# Designing a minibinder against ribose 5-phosphate isomerase B

The binder covered a largely acidic surface of ribose 5-phosphate isomerase B, where helices, a short strand and an adjoining loop set aromatic rings among aspartates and glutamates. Every structure and outcome here reflects a computational prediction of that interface, not a laboratory measurement.

Target sequence: MIAVASDHGGFDLKQEVMAFLEEKGYEYKDFGCYDKKSVDYPDYARTVADKVLSKEAEFGILICGTGIGISIAANRIPGIRAALCSECFSAQATREHNNANILALGGRTVGPEVAKKIVETFLETPFSQDERHQRRIDGIEGKASGQQ

Starting binder, 93 residues: GLIKKLEALMGKPLPEAVKKAAEKLYNEAQAEVERLKKSEEGKKPTGSALRISVDVEDYRVVAQVPRPINAKDIRIALIVKDKKTGKWYAAIN

Modelled complex:
């Protein structure tokens, strides 16, 4: 299952992304927002992050006006690796190298056709399982060989 | 109603066939709201419980039963895409 959410700035693009997920047969759930009234994106970032961390969702998709703010909010949550992507190369690389578990998109900066390609690339690209990349991910997560 | 809110946001009336489709989807959503109010599932914040859509003329009409993250209310959102402009409009009760 893919957890999807946006603030009001990402609402239109979220609708286009959900239609694409339906067309391709991806299972997803919409966690809001549900109209275009101004809302604060950190609550939506938290909700999607919680679904990813609990493994209820395999991936999250978060959308705001530029994608920047909602990606920052998500990345404050331990265990989340949210990647803001504006093209397919970044979507592929972040999956292969960073094992990103949330895709962030800008609803005012990325058109719907480009966004659909980014989403498909992100969802279909496996993590490389490369020890170098895993070591760097462990560093991001603050994992050391010793426990405290 | 929600159709009048959508027409106000759009600045124009919806064609009658589109309004009838929206009323049909809204009624289906109302039935889901009543079902959720009587179940254990309806007592949990789980995101959107129902999302149904139909394409009519130059519009896509969506009815959705969301569970807002910070509210216990079970609500209905009515959403319309104008296919000619690519623009989306939404109203929630």
């Amino acid at each position: 299952m893919i957890a999807v959410a946006s603030d009001h700035g990402g609402f239109d693009l979220k609708q286009e992304v959900m239609a694409f997920l339906e067309e391709k047969g991806y299972e997803y759930k919409d966690f809001g927002c549900y109209d275009k009234k101004s809302v604060d994106y950190p609550d939506y970032a938290r909700t999607v992050a919680d679904k990813v961390l609990s493994k209820e969702a395999e991936f999250g998709i978060l959308i705001c006006g530029t994608g920047i703010g909602i990606s920052i909010a998500a990345n404050r949550i331990p265990g989340i690796r949210a990647a803001l992507c504006s093209e397919c190369f970044s979507a592929q690389a972040t999956r292969e190298h960073n094992n990103a578990n949330i895709l962030a998109l800008g609803g005012r900066t990325v058109g719907p056709e480009v966004a659909k390609k980014i989403v498909e690339t992100f969802l279909e690209t496996p993590f490389s399982q490369d020890e170098r990349h895993q070591r760097r991910i462990d560093g991001i997560e603050g994992k050391a060989s010793g426990q405290q | 109603g929600l159709i009048k809110k959508l027409e106000a946001l759009m600045g124009k009336p919806l064609p009658e066939a589109v309004k009838k489709a929206a009323e049909k989807l809204y009624n289906e959503a109302q039935a889901e709201v009543e079902r959720l109010k009587k179940s254990e599932e309806g007592k949990k914040p789980t995101g959107s419980a129902l999302r149904i859509s139909v394409d009519v003329e130059d519009y896509r009409v969506v009815a959705q039963v969301p569970r807002p993250i910070n509210a216990k209310d079970i609500r209905i959102a009515l959403i319309v895409k104008d296919k000619k402009t690519g623009k989306w409009y939404a109203a929630i009760n």

The binder met this surface mainly with its strands. On strand 1, S48 paired backbone to backbone with target D30, and R51 reached the helix bearing target Q15 and E22. Strand 2 faced target D30 and Y34, and I69, in the following loop, lay against target Y44 and T47. Strands 3 and 4 covered target F11 and its neighbours, with binder K81 forming a salt bridge to target E16.

All mutations were in the binder. Each mutant was made from the running best, initially the starting design, and compared with it.

## 1. I79D/A90S

Status of I79D/A90S: predicted affinity greatly diminished versus the running best. I79 on strand 3 and A90 on strand 4 had both rested against target F11, with A90 also touching target D35. The mutant could not be placed reliably on the target. Polar groups beside a phenyl ring give up water without gaining hydrogen bonds, a plausible cost here, although neither mutation was tested alone.

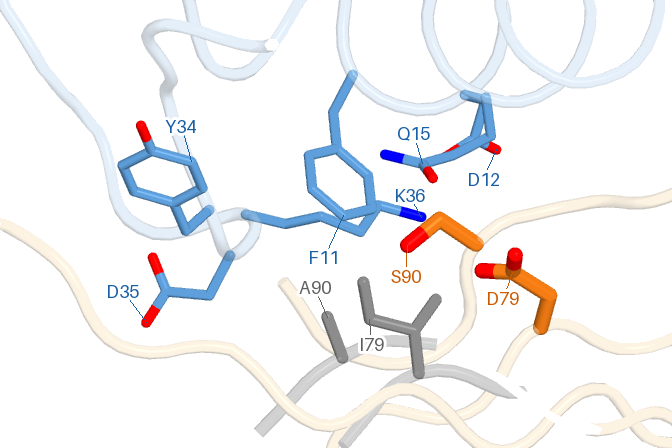
I79D/A90S laid onto the earlier pose near target F11 and D35, with old side chains in gray, new ones in orange and target residues in blue. In every panel, a dashed line is a polar contact in that particular model; the text follows the consensus of the predictions, so the two can differ.

## 2. R51L

The way I see it, R51L was a large loss for predicted binding. From strand 1, arginine had hydrogen-bonded to target Q15, lain against M18 and formed a salt bridge with E22. With leucine, no dependable arrangement emerged. Leucine offers hydrocarbon surface but neither charge nor hydrogen-bond donors, suggesting that arginine's polar tip mattered.

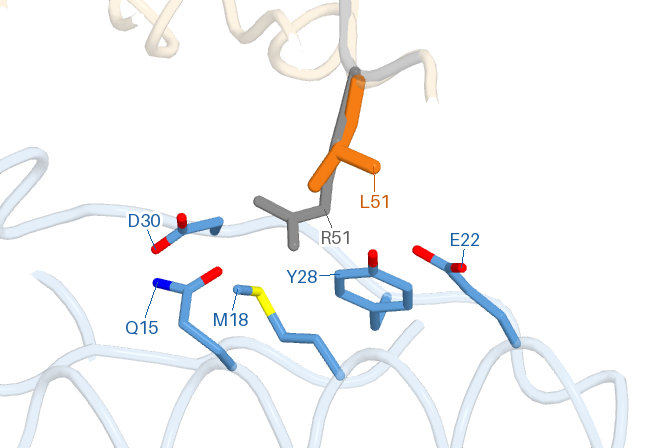
R51L superimposed on the earlier pose, beside target Q15, M18 and E22.

## 3. P68T/W88F

The P68T/W88F change hurt predicted binding severely. Loop residue P68 had only grazed target Y34, whereas W88 on strand 4 had spread across target D12, Q15 and E16, hydrogen-bonding to E16 and, through its backbone, to target K36. The mutant's placement was uncertain. Phenylalanine is smaller and lacks the indole's donor, which may explain the loss, but removing proline could also have loosened the loop.

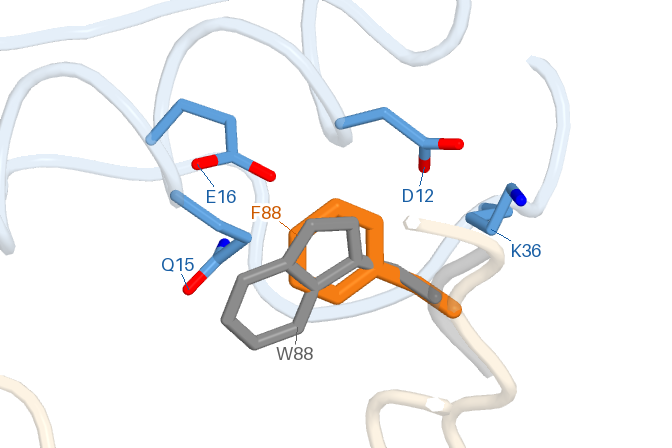
W88F laid onto the earlier pose, with target D12, Q15, E16 and K36.

## 4. R51Y

Status of R51Y: computed affinity fell far below the running best. Arginine's contacts with target Q15, M18 and E22 gave way to no well-defined complex. Tyrosine can donate a hydrogen bond but cannot form a salt bridge. Taken with leucine, it pointed to a need for positive charge on a long, flexible side chain.

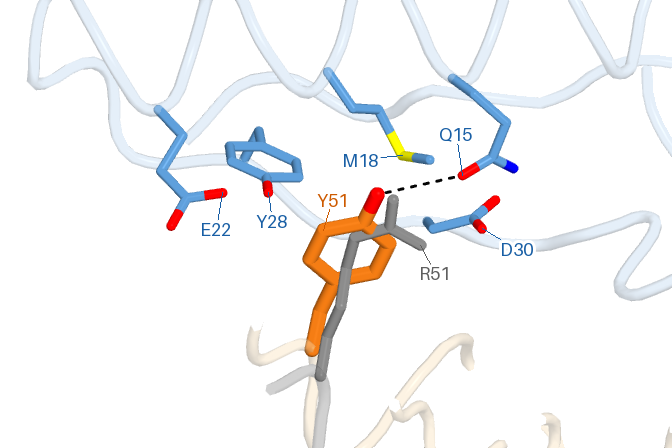
R51Y beside target Q15, M18 and E22.

## 5. Q64F

As I read the prediction, Q64F was a major loss for binding. Q64 on strand 2 had hydrogen-bonded to target D30, the residue that also paired with binder S48. The mutant found no convincing fit. A bulky ring with no donor probably made a poor neighbour for that aspartate.

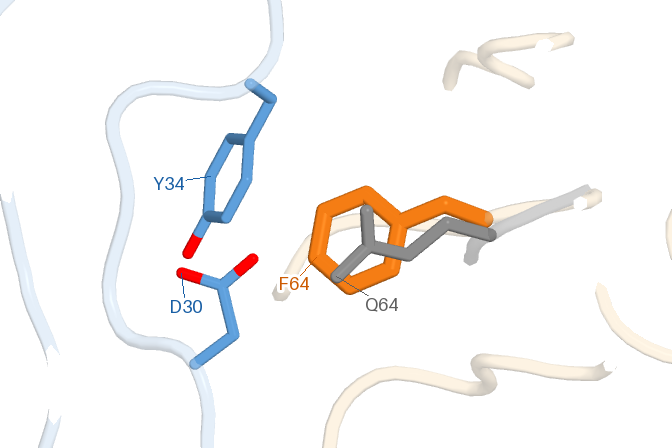
Q64F with target D30 and Y34.

## 6. I92P

The I92P change hurt modelled binding, though less drastically than the preceding mutations. I92 on strand 4 had leaned against target D35, which proline scarcely reached. Proline also lacks a backbone NH and fits strands poorly, so both lost packing and local strain may have contributed.

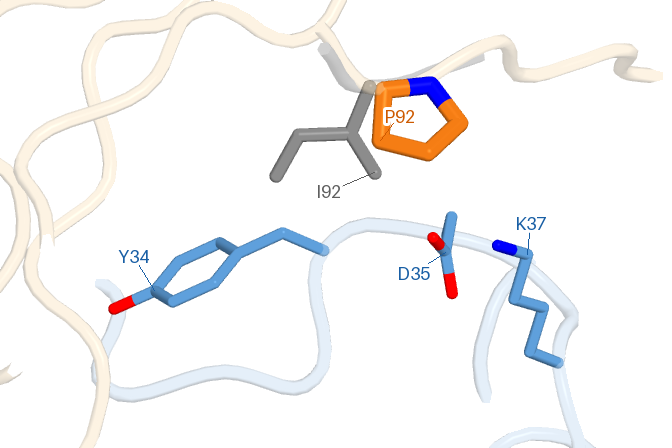
I92P near target Y34, D35 and K37.

## 7. N70Q/W88R

Status of N70Q/W88R: expected affinity sharply diminished. Loop residue N70 had merely brushed target D43, while W88 had covered target D12, Q15 and E16. Arginine might seem suited to these acids, yet the mutant had no trustworthy placement. Charge may have been no substitute for a broad ring, although N70Q could share the blame.

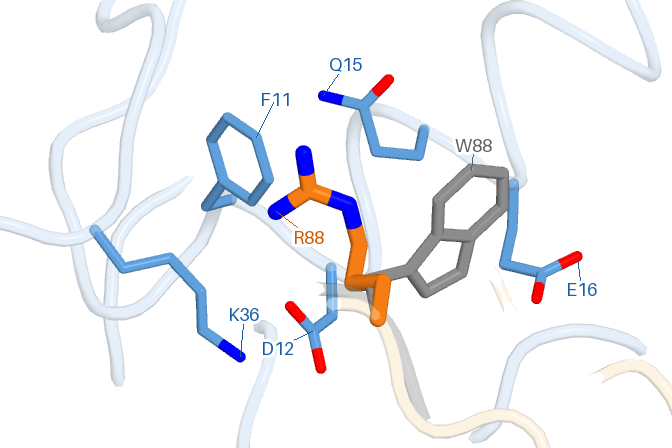
W88R overlaid on the earlier pose, among target F11, D12, Q15 and E16.

## 8. K37E/E57L

The way I see it, K37E/E57L was a gain for predicted binding, and it became the running best. Neither binder position, 37 in helix 2 or 57 in a loop, touched the target consistently before or after. The contacts therefore did not explain the gain; an effect on the binder's own fold was one possibility.

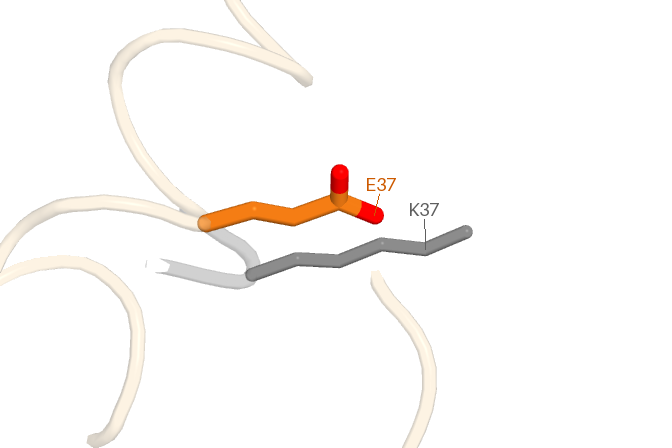
Binder mutation K37E, with no target residue close enough to draw.

## 9. P66I/I69L

The P66I/I69L change helped predicted binding, and both mutations were carried forward. On strand 2, I66 sat against target Y34, as proline had. In the loop, L69 covered target D43 and Y44, as isoleucine had in the running best.

The new contacts appeared elsewhere: binder S48 gained a hydrogen bond to the backbone of target D30, W88 reached target F11, and I92 reached target Y34. Isoleucine suits a strand better than proline, and leucine redistributes the same hydrophobic bulk, so either or both may have let the sheet settle more closely.

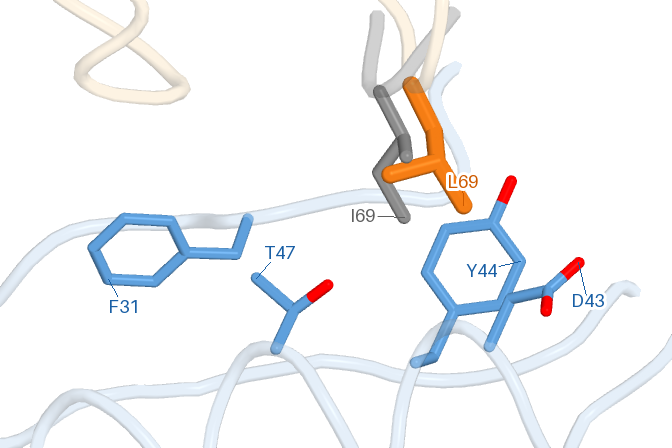
I69L among target F31, D43, Y44 and T47.

## 10. A90R

Status of A90R: modelled affinity dropped steeply from the running best. Arginine kept alanine's contacts with target F11 and D35, added packing against Y34, and hydrogen-bonded to the backbone of target C33, Y34 and D35. However, binder I79 lost its hold on F11. The long side chain probably crowded a space sized for a methyl group, showing that additional hydrogen bonds need not make a better interface.

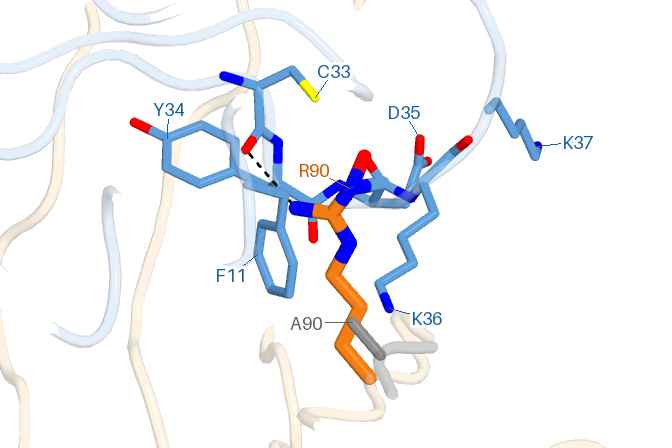
A90R with target F11, C33, Y34 and D35.

## 11. R51P

To my eye, R51P was a heavy loss for computed binding. Arginine had supplied a hydrogen bond to target Q15 and a salt bridge to E22, and without it the binder's position was unresolved. Proline's side chain offers neither interaction and may also have distorted strand 1. Like leucine and tyrosine, it removed the positive charge.

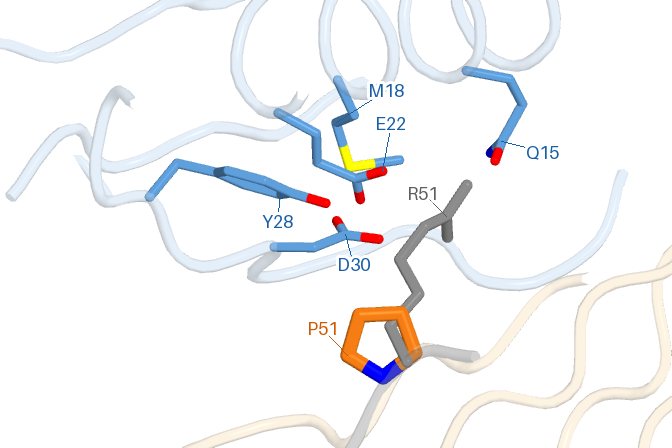
R51P laid onto the earlier pose, facing target Q15, M18 and E22.

## 12. R67S

The R67S change was about neutral for predicted binding and was not kept. Both arginine and serine only skimmed target Y34 from this loop position, which probably explains the tolerance. The backbones of binder T46 and G47 gained hydrogen bonds to target K29 and Y34, respectively, without evident benefit.

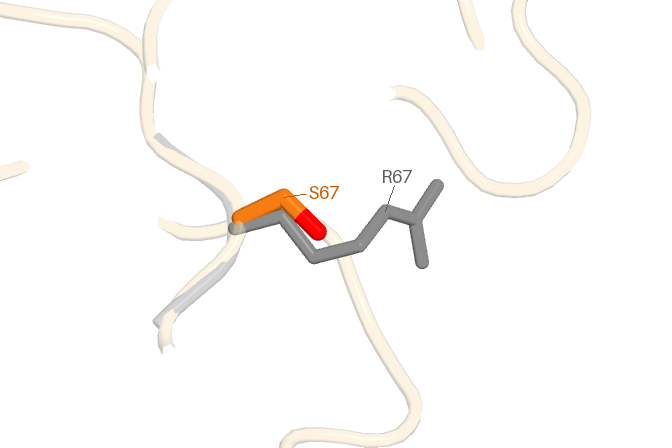
R67S, with no target residue near enough to be shown.

## 13. P68A/I92T

Status of P68A/I92T: predicted affinity greatly reduced. In the running best, loop residue P68 and strand residue I92 both pressed against target Y34, and I92 also met target D35. The mutant yielded no reliable complex. Alanine makes a loop more flexible and threonine offers less hydrophobic surface, so either could have weakened the packing around the tyrosine.

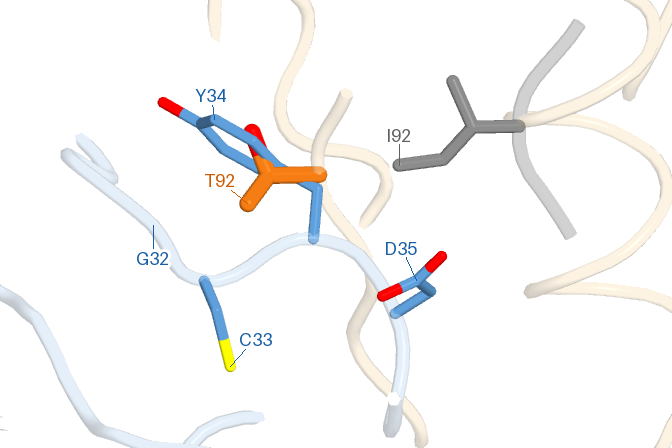
I92T superimposed on the earlier pose, near target Y34 and D35.

## 14. P45L

The way I see it, P45L was a gain for modelled binding, and it became the running best. Proline in this loop had made no persistent target contact, and leucine touched target K29 only lightly. Next to it, the backbones of binder T46 and G47 gained hydrogen bonds to target K29 and Y34.

Removing proline may have freed the loop to approach the target. The same bonds had appeared with R67S without a gain, however, so they were at most a partial explanation.

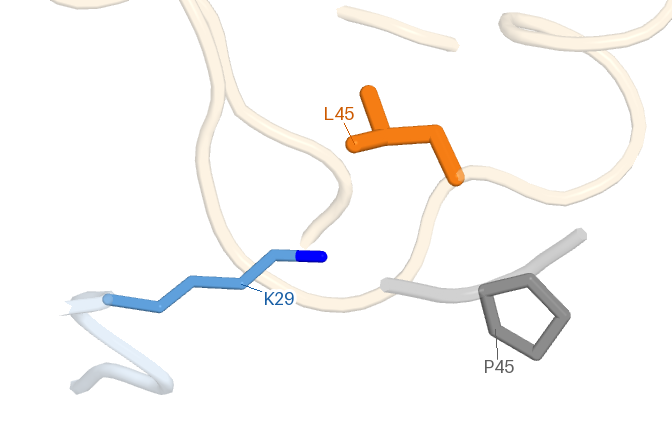
P45L beside target K29.

## 15. A90L/I92V

The A90L/I92V change badly hurt expected binding. On strand 4, L90 still met target F11 but exchanged D35 for Y34. V92 lost isoleucine's packing against target Y34 and D35, keeping only a glancing contact with Y34. Backbone hydrogen bonds from binder G47 to target Y34 and from binder W88 to target D12 also disappeared. Crowding at position 90 would agree with A90R, but the shorter side chain at 92 may have mattered too.

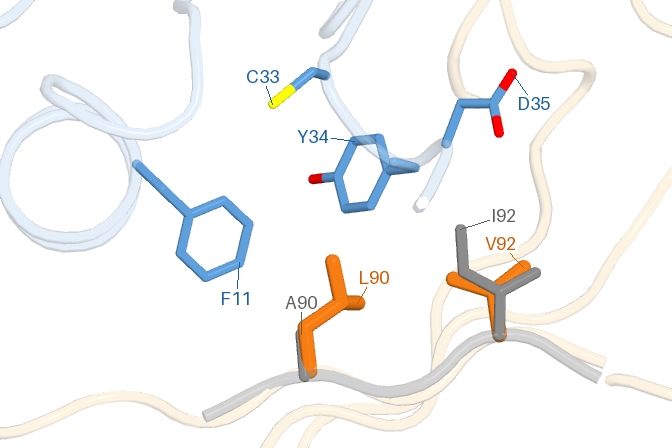
A90L/I92V with target F11, C33, Y34 and D35.

## 16. T46Y/W88R

Status of T46Y/W88R: computed affinity far lower than the running best. Loop residue T46 had bonded through its backbone to target K29, and W88 had covered target F11, D12, Q15 and E16. No clear binding mode remained. Arginine at 88 had again accompanied a large loss, strengthening the suspicion that the ring mattered, though W88R was never tested alone.

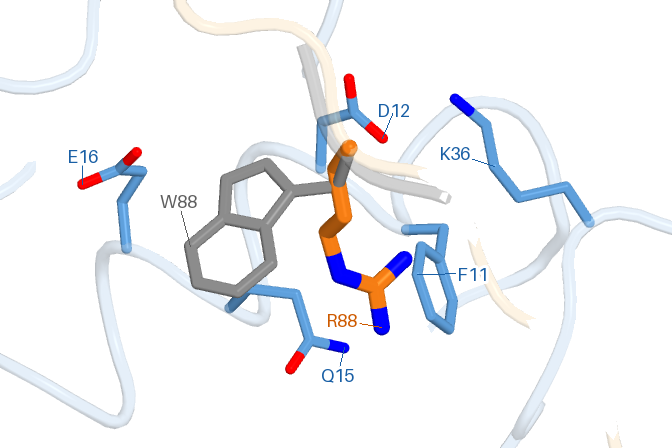
W88R laid onto the earlier pose, with target F11, D12, Q15, E16 and K36.

## 17. R67E/W88Y

As I read it, R67E/W88Y was essentially a non-event for predicted binding, and the running best stood. E67 grazed target Y34 as arginine had. Y88 preserved tryptophan's packing against target F11, D12, Q15 and E16, its hydrogen bond to E16 and its backbone bond to K36, though not the one to D12. Target Y34 lost its packing with binder P68 and its bond to the backbone of binder S48.

Tyrosine, like tryptophan, combines an aromatic ring with a donor. Phenylalanine has only the ring and arginine only the donors, so the combination seemed important, although every mutation at 88 came with another.

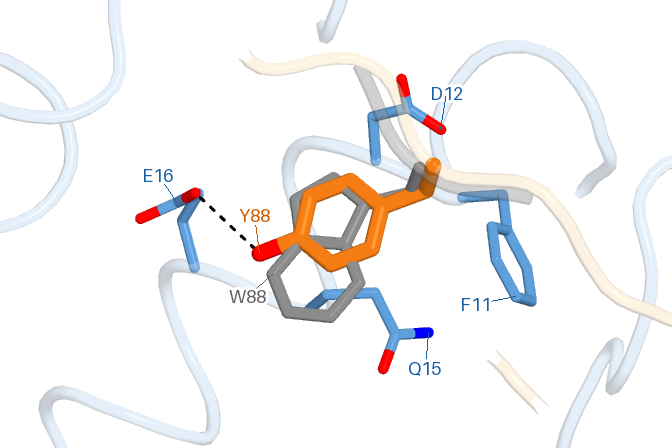
W88Y against target F11, D12, Q15 and E16.

## What this target wants from a binder

The overall best was mutant 14, carrying K37E/P45L/E57L/P66I/I69L. Its predicted binding was far better than the starting design's, and its interface was modelled with confidence.

Final sequence: GLIKKLEALMGKPLPEAVKKAAEKLYNEAQAEVERLEKSEEGKKLTGSALRISVDVLDYRVVAQVIRPLNAKDIRIALIVKDKKTGKWYAAIN

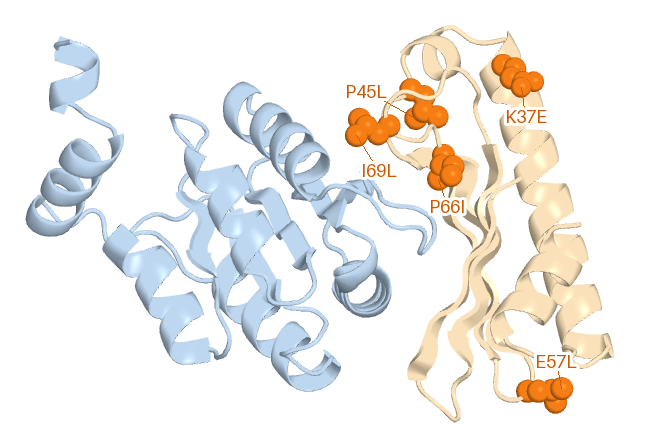
The whole final complex, with the target in pale blue, the binder in pale orange and side chains that differ from the start as orange spheres.

The predictions favored precisely placed partners for the target's acids: arginine at binder position 51 for target E22 and nearby Q15, glutamine at 64 for target D30, and a hydrogen-bonding aromatic at 88 for target E16 and its surroundings. Binder S48 paired with target D30 and binder K81 with target E16, but neither was mutated.

Around the target's rings, they favored closely fitted nonpolar side chains: binder I79 and a small A90 on F11; binder I66, P68 and I92 on Y34; and binder L69 on Y44. Binder position 67 tolerated change, and the gains came from mutants that left the central polar contacts in place.

The predictions argued against removing the charge at 51, putting phenylalanine at 64 or placing proline at 92. With less certainty, because many of the mutations were paired, they also disfavored bulk at 90, polar groups against target F11, smaller side chains at 92, and any residue at 88 lacking either the ring or the donor.